Varying a Nanobody Against a MerR Family Regulator

The nanobody covers a largely helical surface of its target, a MerR family regulatory protein from Actinomycetes. The surface includes a small hydrophobic patch, a cluster of arginines and an acidic helix. All structures and changes in binding described here are computed from modelled interfaces, not measured.

Target sequence: MGQPDDMLDDENYPAYTMGRAAEIVGCSQDFLRRLGEAKLIDPHRSAGGHRRYSRYQLRLAARAHRMCEQGTDMAAACRIIILEDQLEEALRHNQSDPTH

Starting nanobody: QVQLVESGGGLAKPGGSLRLSCVATGTVEGVLIQGWYRQAPGKDRELVAEISGYGKTYYADSVKGRFTISRDDAKNAVYLQMSDLKSEDTAVYYCNIDLVRRAFSLGVKYDYWGQGTRVTVSS

This is the structural model for those sequences.
Amino acid sequence: MGQPDDMLDDENYPAYTMGRAAEIVGCSQDFLRRLGEAKLIDPHRSAGGHRRYSRYQLRLAARAHRMCEQGTDMAAACRIIILEDQLEEALRHNQSDPTH
Amino acid sequence: QVQLVESGGGLAKPGGSLRLSCVATGTVEGVLIQGWYRQAPGKDRELVAEISGYGKTYYADSVKGRFTISRDDAKNAVYLQMSDLKSEDTAVYYCNIDLVRRAFSLGVKYDYWGQGTRVTVSS
């Protein structure tokens, strides 16, 4: 069982309810459900079946929401975000071990 | 790069008031969430209050009705107005900011914390 202090330092800890997540992102709860259907976000489920979101997932949702507000189709926004994260991860790996 | 500086802590009597300030320096764009956390002696750090980039607030049950979080975007500042202080509010208070990634940026830090400001409530 994790301590609250340890949990605050873990961006992947699922601290946020769907309602609070939607308020933070500035989107609808339906938007968050649709991001799950599009496979951008796979939130943790509580014992009662309620979705819980991490800070990392809130950042993903906020990126997607901003793109959709600017006119990008949701499927395209999710794909772009996935590709950006994969590229960042690949570049990080090269910086810590630049040899192949 | 963002730096956070807390101020306004100190000694208060039960029933008293204090106002904490957290000023961010550096480039602050894309606020996802800002908040105040506290750590009492011998206890884990806990959320006190948070405010989203859209102005939506949330409070821990222990402080609802007594504390108010607010933001002044022009000054890059977040405040915690503490009223009806109790001995249980004695802690080091930390401010935090979490930013949304803009466009792709390698090496950008998203999560920042202040050094803390001490609040002591005692008769």

Numbering is sequential along each chain and follows no antibody scheme. Every change is made in the binder, and each mutant is compared with the parent sequence, the best design so far.

The first mutant is p.Ile33Leu/p.Phe104Arg/p.Tyr110Asn. In CDR1, Ile33 touches target Ile24; in CDR3, Phe104 lies against target Glu84 and Leu87, and Tyr110 against Arg59. Introducing these changes raises predicted affinity, and the mutant becomes the parent sequence. Leu33 additionally reaches target Tyr16, Arg104 only grazes Glu88, and Asn110 retains Arg59. Fuller hydrophobic packing may help, although no change is tested alone.

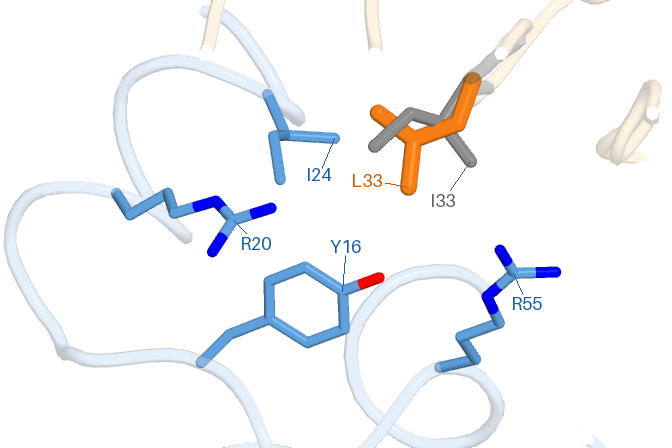
p.Ile33Leu near target Tyr16 and Ile24, with the old side chain gray, the new one orange and target residues blue. The close-ups each come from a single predicted structure, whose polar contacts are dashed; the text goes by what most predictions agree on, which may be fewer bonds.

In p.Ala103His/p.Arg104Asn/p.Asn110Tyr, the outgoing Ala103 and Arg104 graze target Glu88, while Asn110 contacts Arg59. The modelled grip is looser than before. His103 meets target Met67 and hydrogen-bonds to Glu84, but the binder shifts and Leu33 loses target Tyr16. Removing a positive charge beside the acidic helix may also cost something.

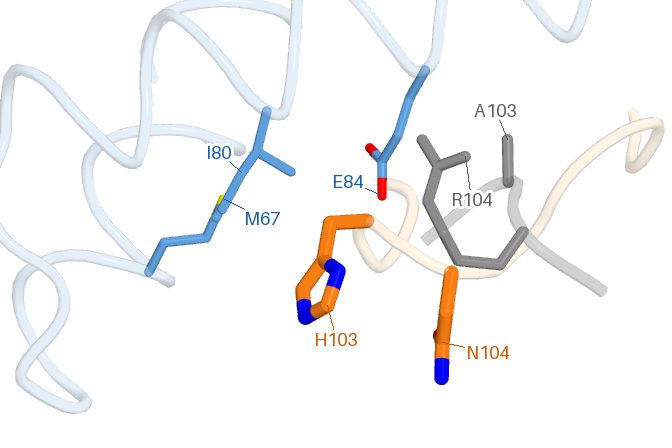
p.Ala103His/p.Arg104Asn near target Met67 and Glu84, with the old binder laid onto the new pose.

Next, p.Ser52Leu/p.Tyr54Glu/p.Arg102Glu alters two CDR2 residues, Ser52 on target Ile24 and Tyr54 on Val25 and Gly26, along with Arg102, which brushes target Glu84. If tested, it is expected to fall behind the parent sequence. Glu102 forms a salt bridge with target Arg66, but Glu54 finds no stable partner, and the lost packing may outweigh that gain.

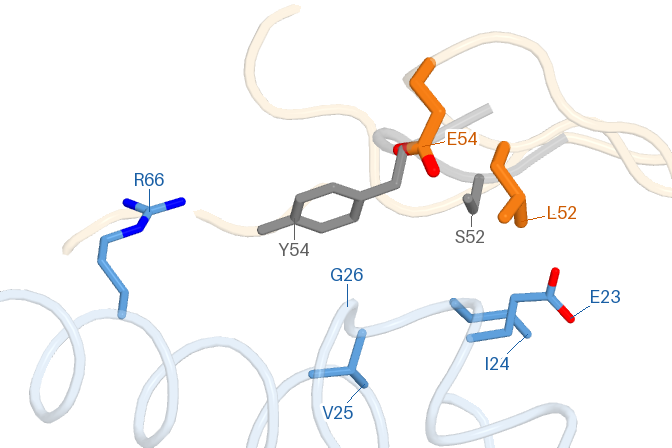
p.Ser52Leu/p.Tyr54Glu near target Ile24, Val25 and Gly26.

Before p.Leu33Ile/p.Asn96Asp/p.Ala103Tyr, Leu33 contacts target Tyr16 and Ile24, Asn96 hydrogen-bonds to Arg55, and Ala103 skims Glu88. The prediction is weaker binding. Ile33 keeps both partners and Tyr103 reaches target Glu84, but Asp96 scarcely meets Arg55. An opposite charge apparently need not replace a well-placed hydrogen bond.

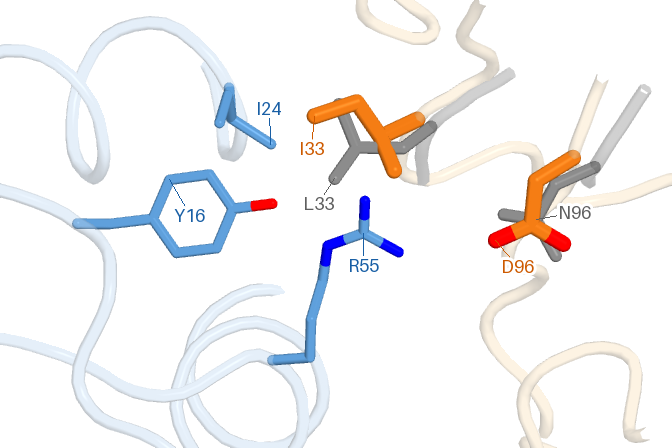
p.Leu33Ile/p.Asn96Asp near target Tyr16, Ile24 and Arg55.

The mutant p.Leu32Met/p.Ser52Pro/p.Lys56Gln replaces residues touching target Ile24 and Leu58, Ile24, and Glu23, respectively. It is predicted to bind worse. Met32 adds target Arg59, and Gln56 makes backbone hydrogen bonds with Arg20 and Glu23. However, binder Tyr54 loses target Val25 and binder Tyr58 loses Arg20, suggesting that proline disturbs CDR2.

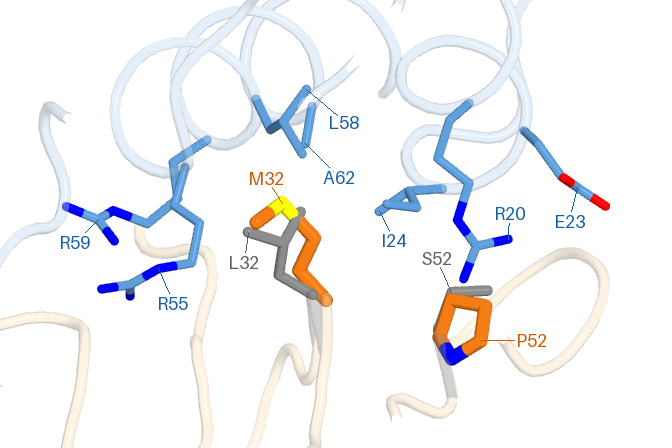
p.Leu32Met/p.Ser52Pro near target Ile24, Leu58 and Arg59.

In p.Asp98Lys/p.Arg102Tyr, the original Asp98 forms salt bridges with target Arg55 and Arg59, whereas Arg102 hardly touches Glu84. These changes sharply lower computed affinity. Tyr102 makes little contact, Lys98 puts positive charge beside target Arg55, and binder Tyr37 and Asn96 lose their hydrogen bonds to that arginine. Repulsion in place of attraction is the likely cause.

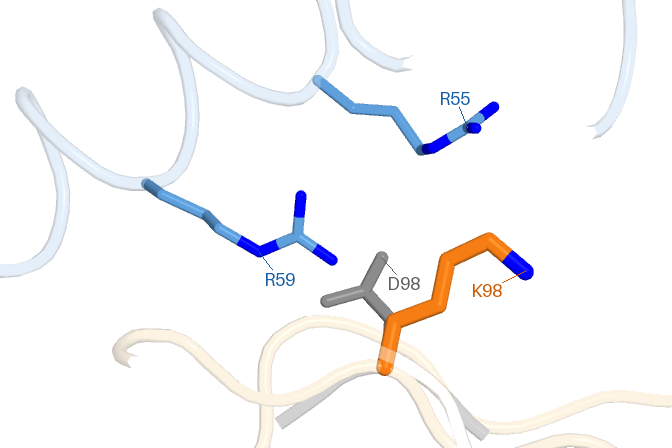
p.Asp98Lys near target Arg55 and Arg59.

The mutant p.Tyr54Arg/p.Arg102Tyr pairs the same change at 102 with replacement of the tyrosine on target Val25 and Gly26. Its predicted grip is tighter, and both changes are carried forward. Arg54 retains target Gly26, while Tyr102 now rests against Arg63 and Arg66, whose long side chains suit an aromatic ring. This strengthens the case against Lys98 in the preceding mutant.

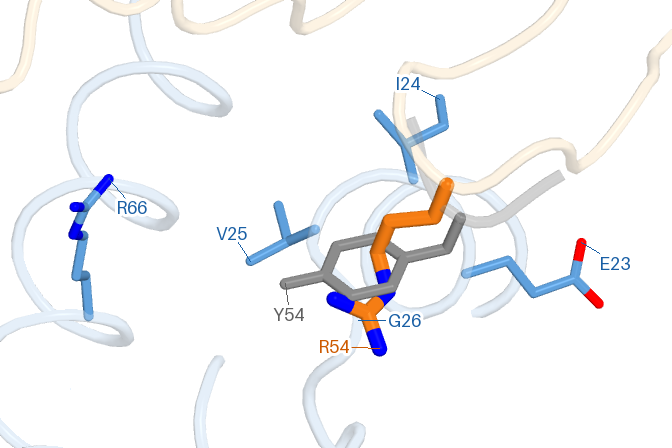
p.Tyr54Arg near target Val25 and Gly26.

With p.Leu33Phe/p.Tyr58Phe/p.Arg101Lys, the contacts at stake are Leu33 on target Tyr16 and Ile24, Tyr58 on Arg20, and the Arg101 salt bridge to Glu88. The mutant is expected to finish far behind the parent sequence. No reliable binding arrangement emerges, so contacts cannot explain why such conservative changes fare so poorly.

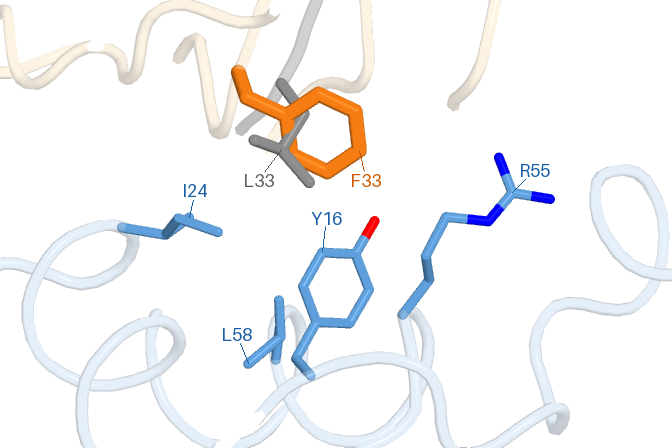
p.Leu33Phe with target Tyr16, Ile24, Arg55 and Leu58.

The changes p.Tyr102Leu/p.Arg104Ile/p.Leu106Tyr all lie in CDR3. Tyr102 contacts target Arg63 and Arg66, Arg104 now bridges to Asp85 and Glu88, and Leu106 touches Leu91, Arg92 and Gln95. The model points to much weaker binding. Leu102 has no lasting contact, Ile104 only brushes target Leu87, and Tyr106 keeps just Leu91. Losing both ring packing and charge pairing probably accounts for this.

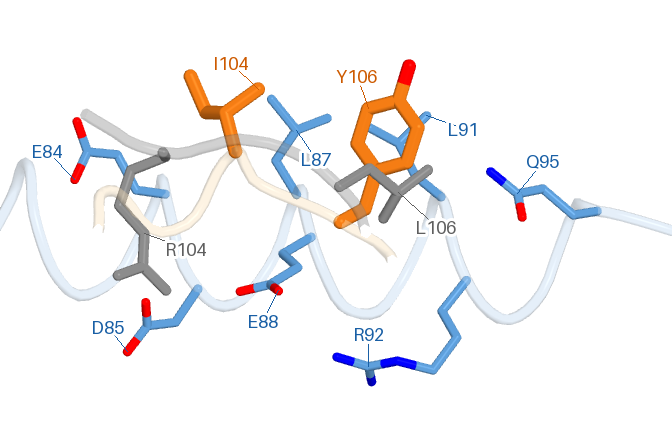
p.Arg104Ile/p.Leu106Tyr near target Asp85, Glu88 and Leu91.

In p.Val31Ile/p.Tyr58Ala/p.Leu106Pro, Val31 starts without a consistent partner, Tyr58 lies on target Arg20, and Leu106 spans Leu91, Arg92 and Gln95. The mutant is predicted to bind better and becomes the parent sequence. Ile31 remains unengaged, Ala58 grazes target Arg20, and Pro106 sits against Glu88 and Leu91. Contacts offer little explanation, though proline may steady the loop.

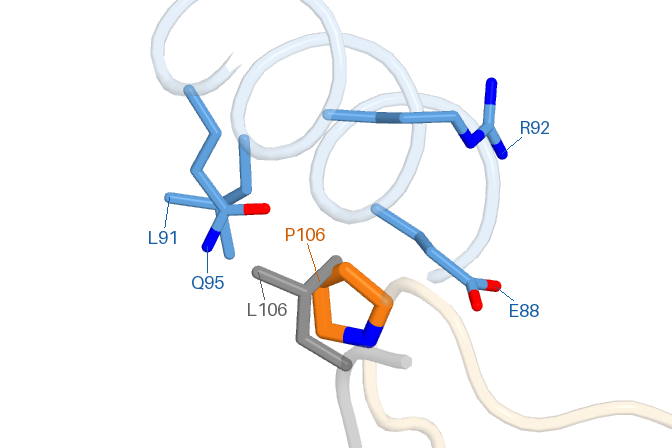
p.Leu106Pro near target Glu88, Leu91, Arg92 and Gln95.

Before p.Glu50Tyr/p.Tyr102Ile/p.Ser105Gly, Glu50 forms a salt bridge with target Arg20, Tyr102 contacts Arg63 and Arg66, and Ser105 skims Glu88. Introducing the changes greatly lowers predicted affinity. The binder shifts, Tyr50 meets target Ile24, and Ile102 moves to Glu84. Both the Arg20 bridge and that from binder Arg101 to target Glu88 disappear, plausibly loosening two separate regions.

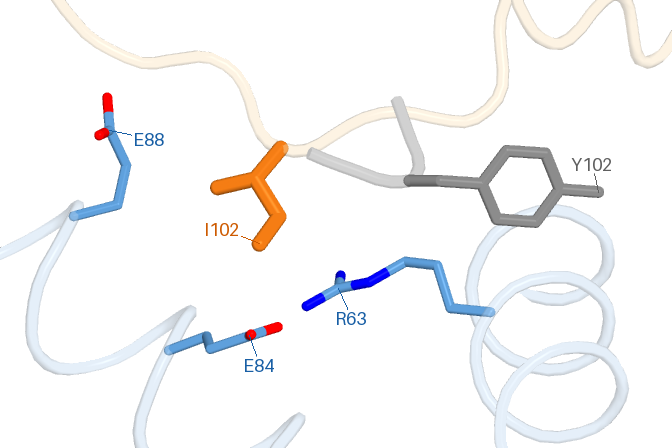
p.Tyr102Ile near target Arg63 and Glu84, with the old binder laid onto the new pose.

The mutant p.Arg54Glu/p.Ser105Lys/p.Pro106Leu replaces Arg54 on target Gly26, Ser105 at the edge of Glu88, and Pro106 on Glu88 and Leu91. Its computed grip is looser. Leu106 adds target Arg92 and Gln95, but Lys105 only grazes Glu88 and Glu54 again lacks a partner. Glutamate seems poorly suited to position 54.

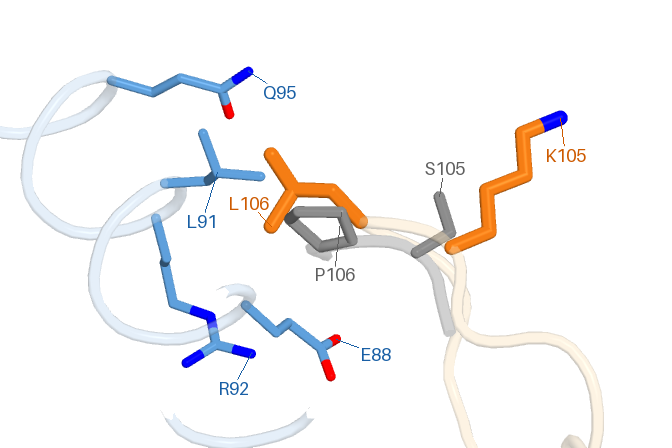
p.Pro106Leu/p.Ser105Lys near target Glu88, Leu91, Arg92 and Gln95.

In p.Leu33Asn/p.Arg54Met/p.Leu99Lys, the outgoing residues touch target Tyr16 and Ile24, Gly26, and, faintly, Arg59. If tested, the mutant is expected to trail the parent sequence badly. Its placement is too uncertain to assign contacts. A polar group on the hydrophobic patch and a lysine near the arginines are both possible liabilities.

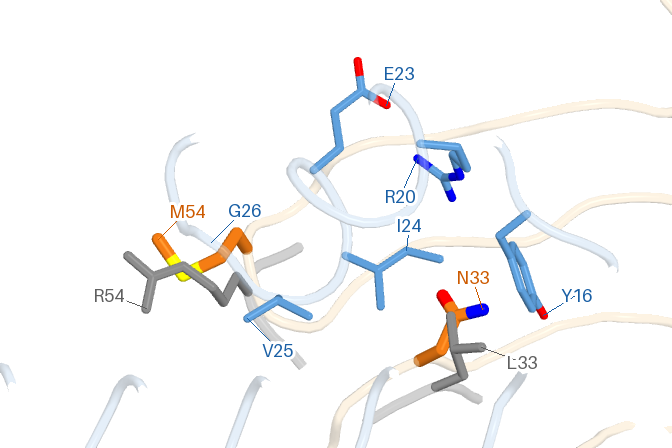
p.Leu33Asn/p.Arg54Met with target Tyr16, Ile24 and Gly26.

The pair p.Asp98Trp/p.Tyr102Trp replaces the aspartate bridging target Arg55 and Arg59 and the tyrosine on Arg63 and Arg66. Much weaker binding is predicted. The binder moves, with Trp98 against target Arg55 and Leu58 and Trp102 retaining only Arg63. Bulk apparently cannot substitute for the salt bridges.

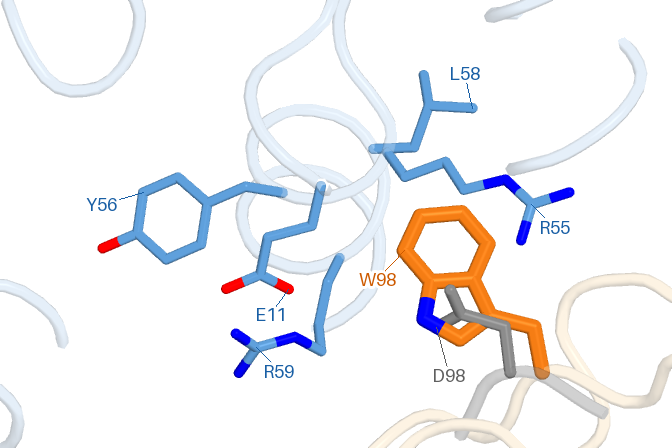
p.Asp98Trp near target Arg55, Leu58 and Arg59.

The mutant p.Asp98Met/p.Leu99Asp/p.Tyr102Trp alters those same contacts, plus the light touch of Leu99 on target Arg59. It binds far worse in the model. The binder shifts again; Met98 contacts target Arg55, Leu58 and Arg59, and Asp99 makes a backbone hydrogen bond with Arg59. Moving the acid along the loop restores neither salt bridge, although Trp102 may share the blame in both mutants.

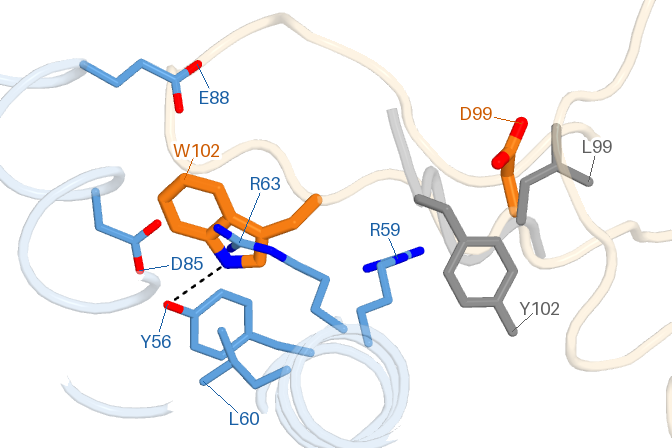
p.Tyr102Trp/p.Leu99Asp near target Arg59 and Arg63, with the old binder laid onto the new pose.

Before p.Glu50Ile/p.Arg54Asn/p.Asn110Lys, Glu50 pairs with target Arg20, Arg54 touches Gly26, and Asn110 touches Arg59. The changes greatly reduce predicted affinity, and the complex cannot be modelled with confidence. Removing one arginine's acidic partner while placing lysine near another could be responsible.

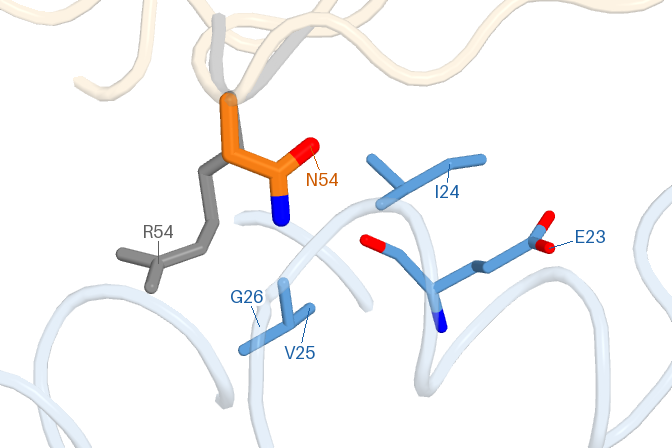
p.Arg54Asn near target Val25 and Gly26, with the mutant laid onto the earlier design's pose.

In p.Leu32Ile/p.Ser52Thr/p.Arg54Lys, the original residues contact target Ile24 and Leu58, Ile24, and Gly26. The modelled grip is much looser. All these contacts survive, yet in CDR3 Arg101 loses its bridge to target Glu88 and Arg104 leaves Arg63. The local contacts do not explain this distant effect.

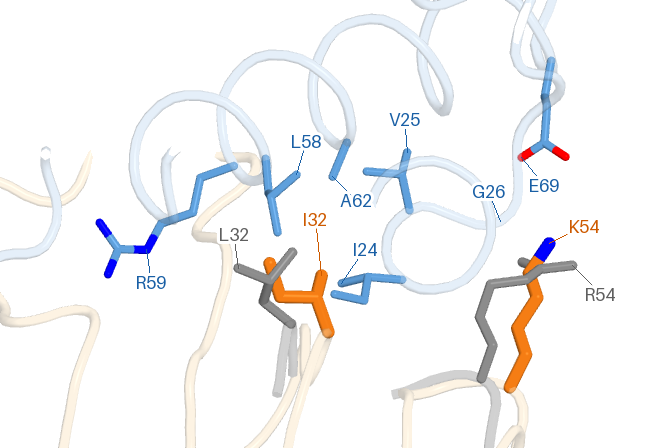
p.Leu32Ile/p.Arg54Lys near target Ile24, Gly26 and Leu58.

The mutant p.Lys56Glu/p.Arg104Trp/p.Ser105Asp replaces Lys56 on target Glu23, Arg104 with its bridges to Asp85 and Glu88, and Ser105 beside Glu88. It is expected to come out behind the parent sequence. Trp104 lies along target Glu84, Leu87 and Leu91, Glu56 stays on Glu23, and Asp105 is unengaged. Adding negative charge near acidic surfaces, while losing the bridges, probably outweighs the new packing.

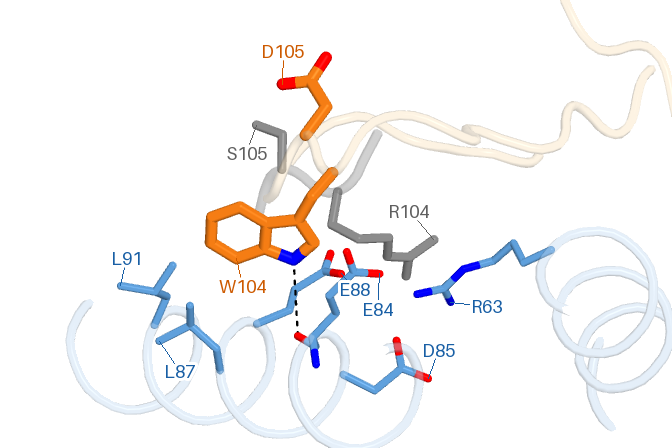
p.Arg104Trp/p.Ser105Asp near target Glu84, Asp85, Glu88 and Leu91.

The best design overall combines p.Val31Ile/p.Ile33Leu/p.Tyr54Arg/p.Tyr58Ala/p.Arg102Tyr/p.Phe104Arg/p.Leu106Pro/p.Tyr110Asn. Its interface is confidently modelled, and it is predicted to bind far better than the starting nanobody.

Final sequence: QVQLVESGGGLAKPGGSLRLSCVATGTVEGILLQGWYRQAPGKDRELVAEISGRGKTAYADSVKGRFTISRDDAKNAVYLQMSDLKSEDTAVYYCNIDLVRYARSPGVKNDYWGQGTRVTVSS

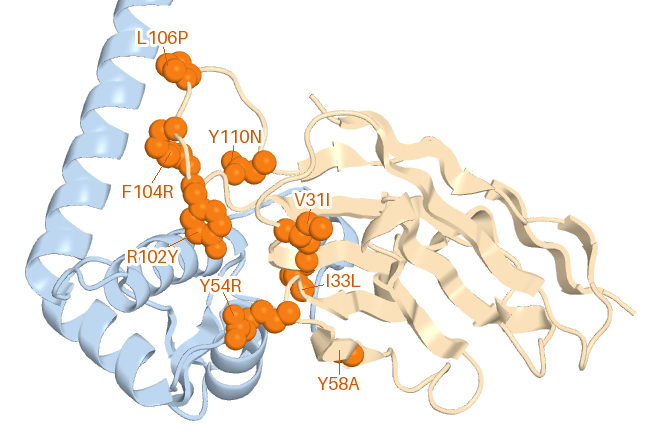
The final complex, with the target pale blue, the binder pale orange and side chains that differ from the start as orange spheres.

For this target, the predictions favor charges matched to each region. Binder Asp98 pairs with target Arg55 and Arg59, and binder Glu50 with target Arg20, while binder Arg101 and Arg104 engage the acidic helix. They also favor leucines at binder positions 32 and 33 on the patch around target Ile24, a small serine at 52, arginine at 54 beside target Gly26, tyrosine at 102 against target Arg63 and Arg66, and proline at 106 by target Leu91.

Because the changes come in groups, individual preferences remain inferences. The predictions argue against removing the acids at binder positions 50 and 98, placing glutamate at 54, or trading salt bridges for bulk, and they give no assurance that a conservative change is harmless.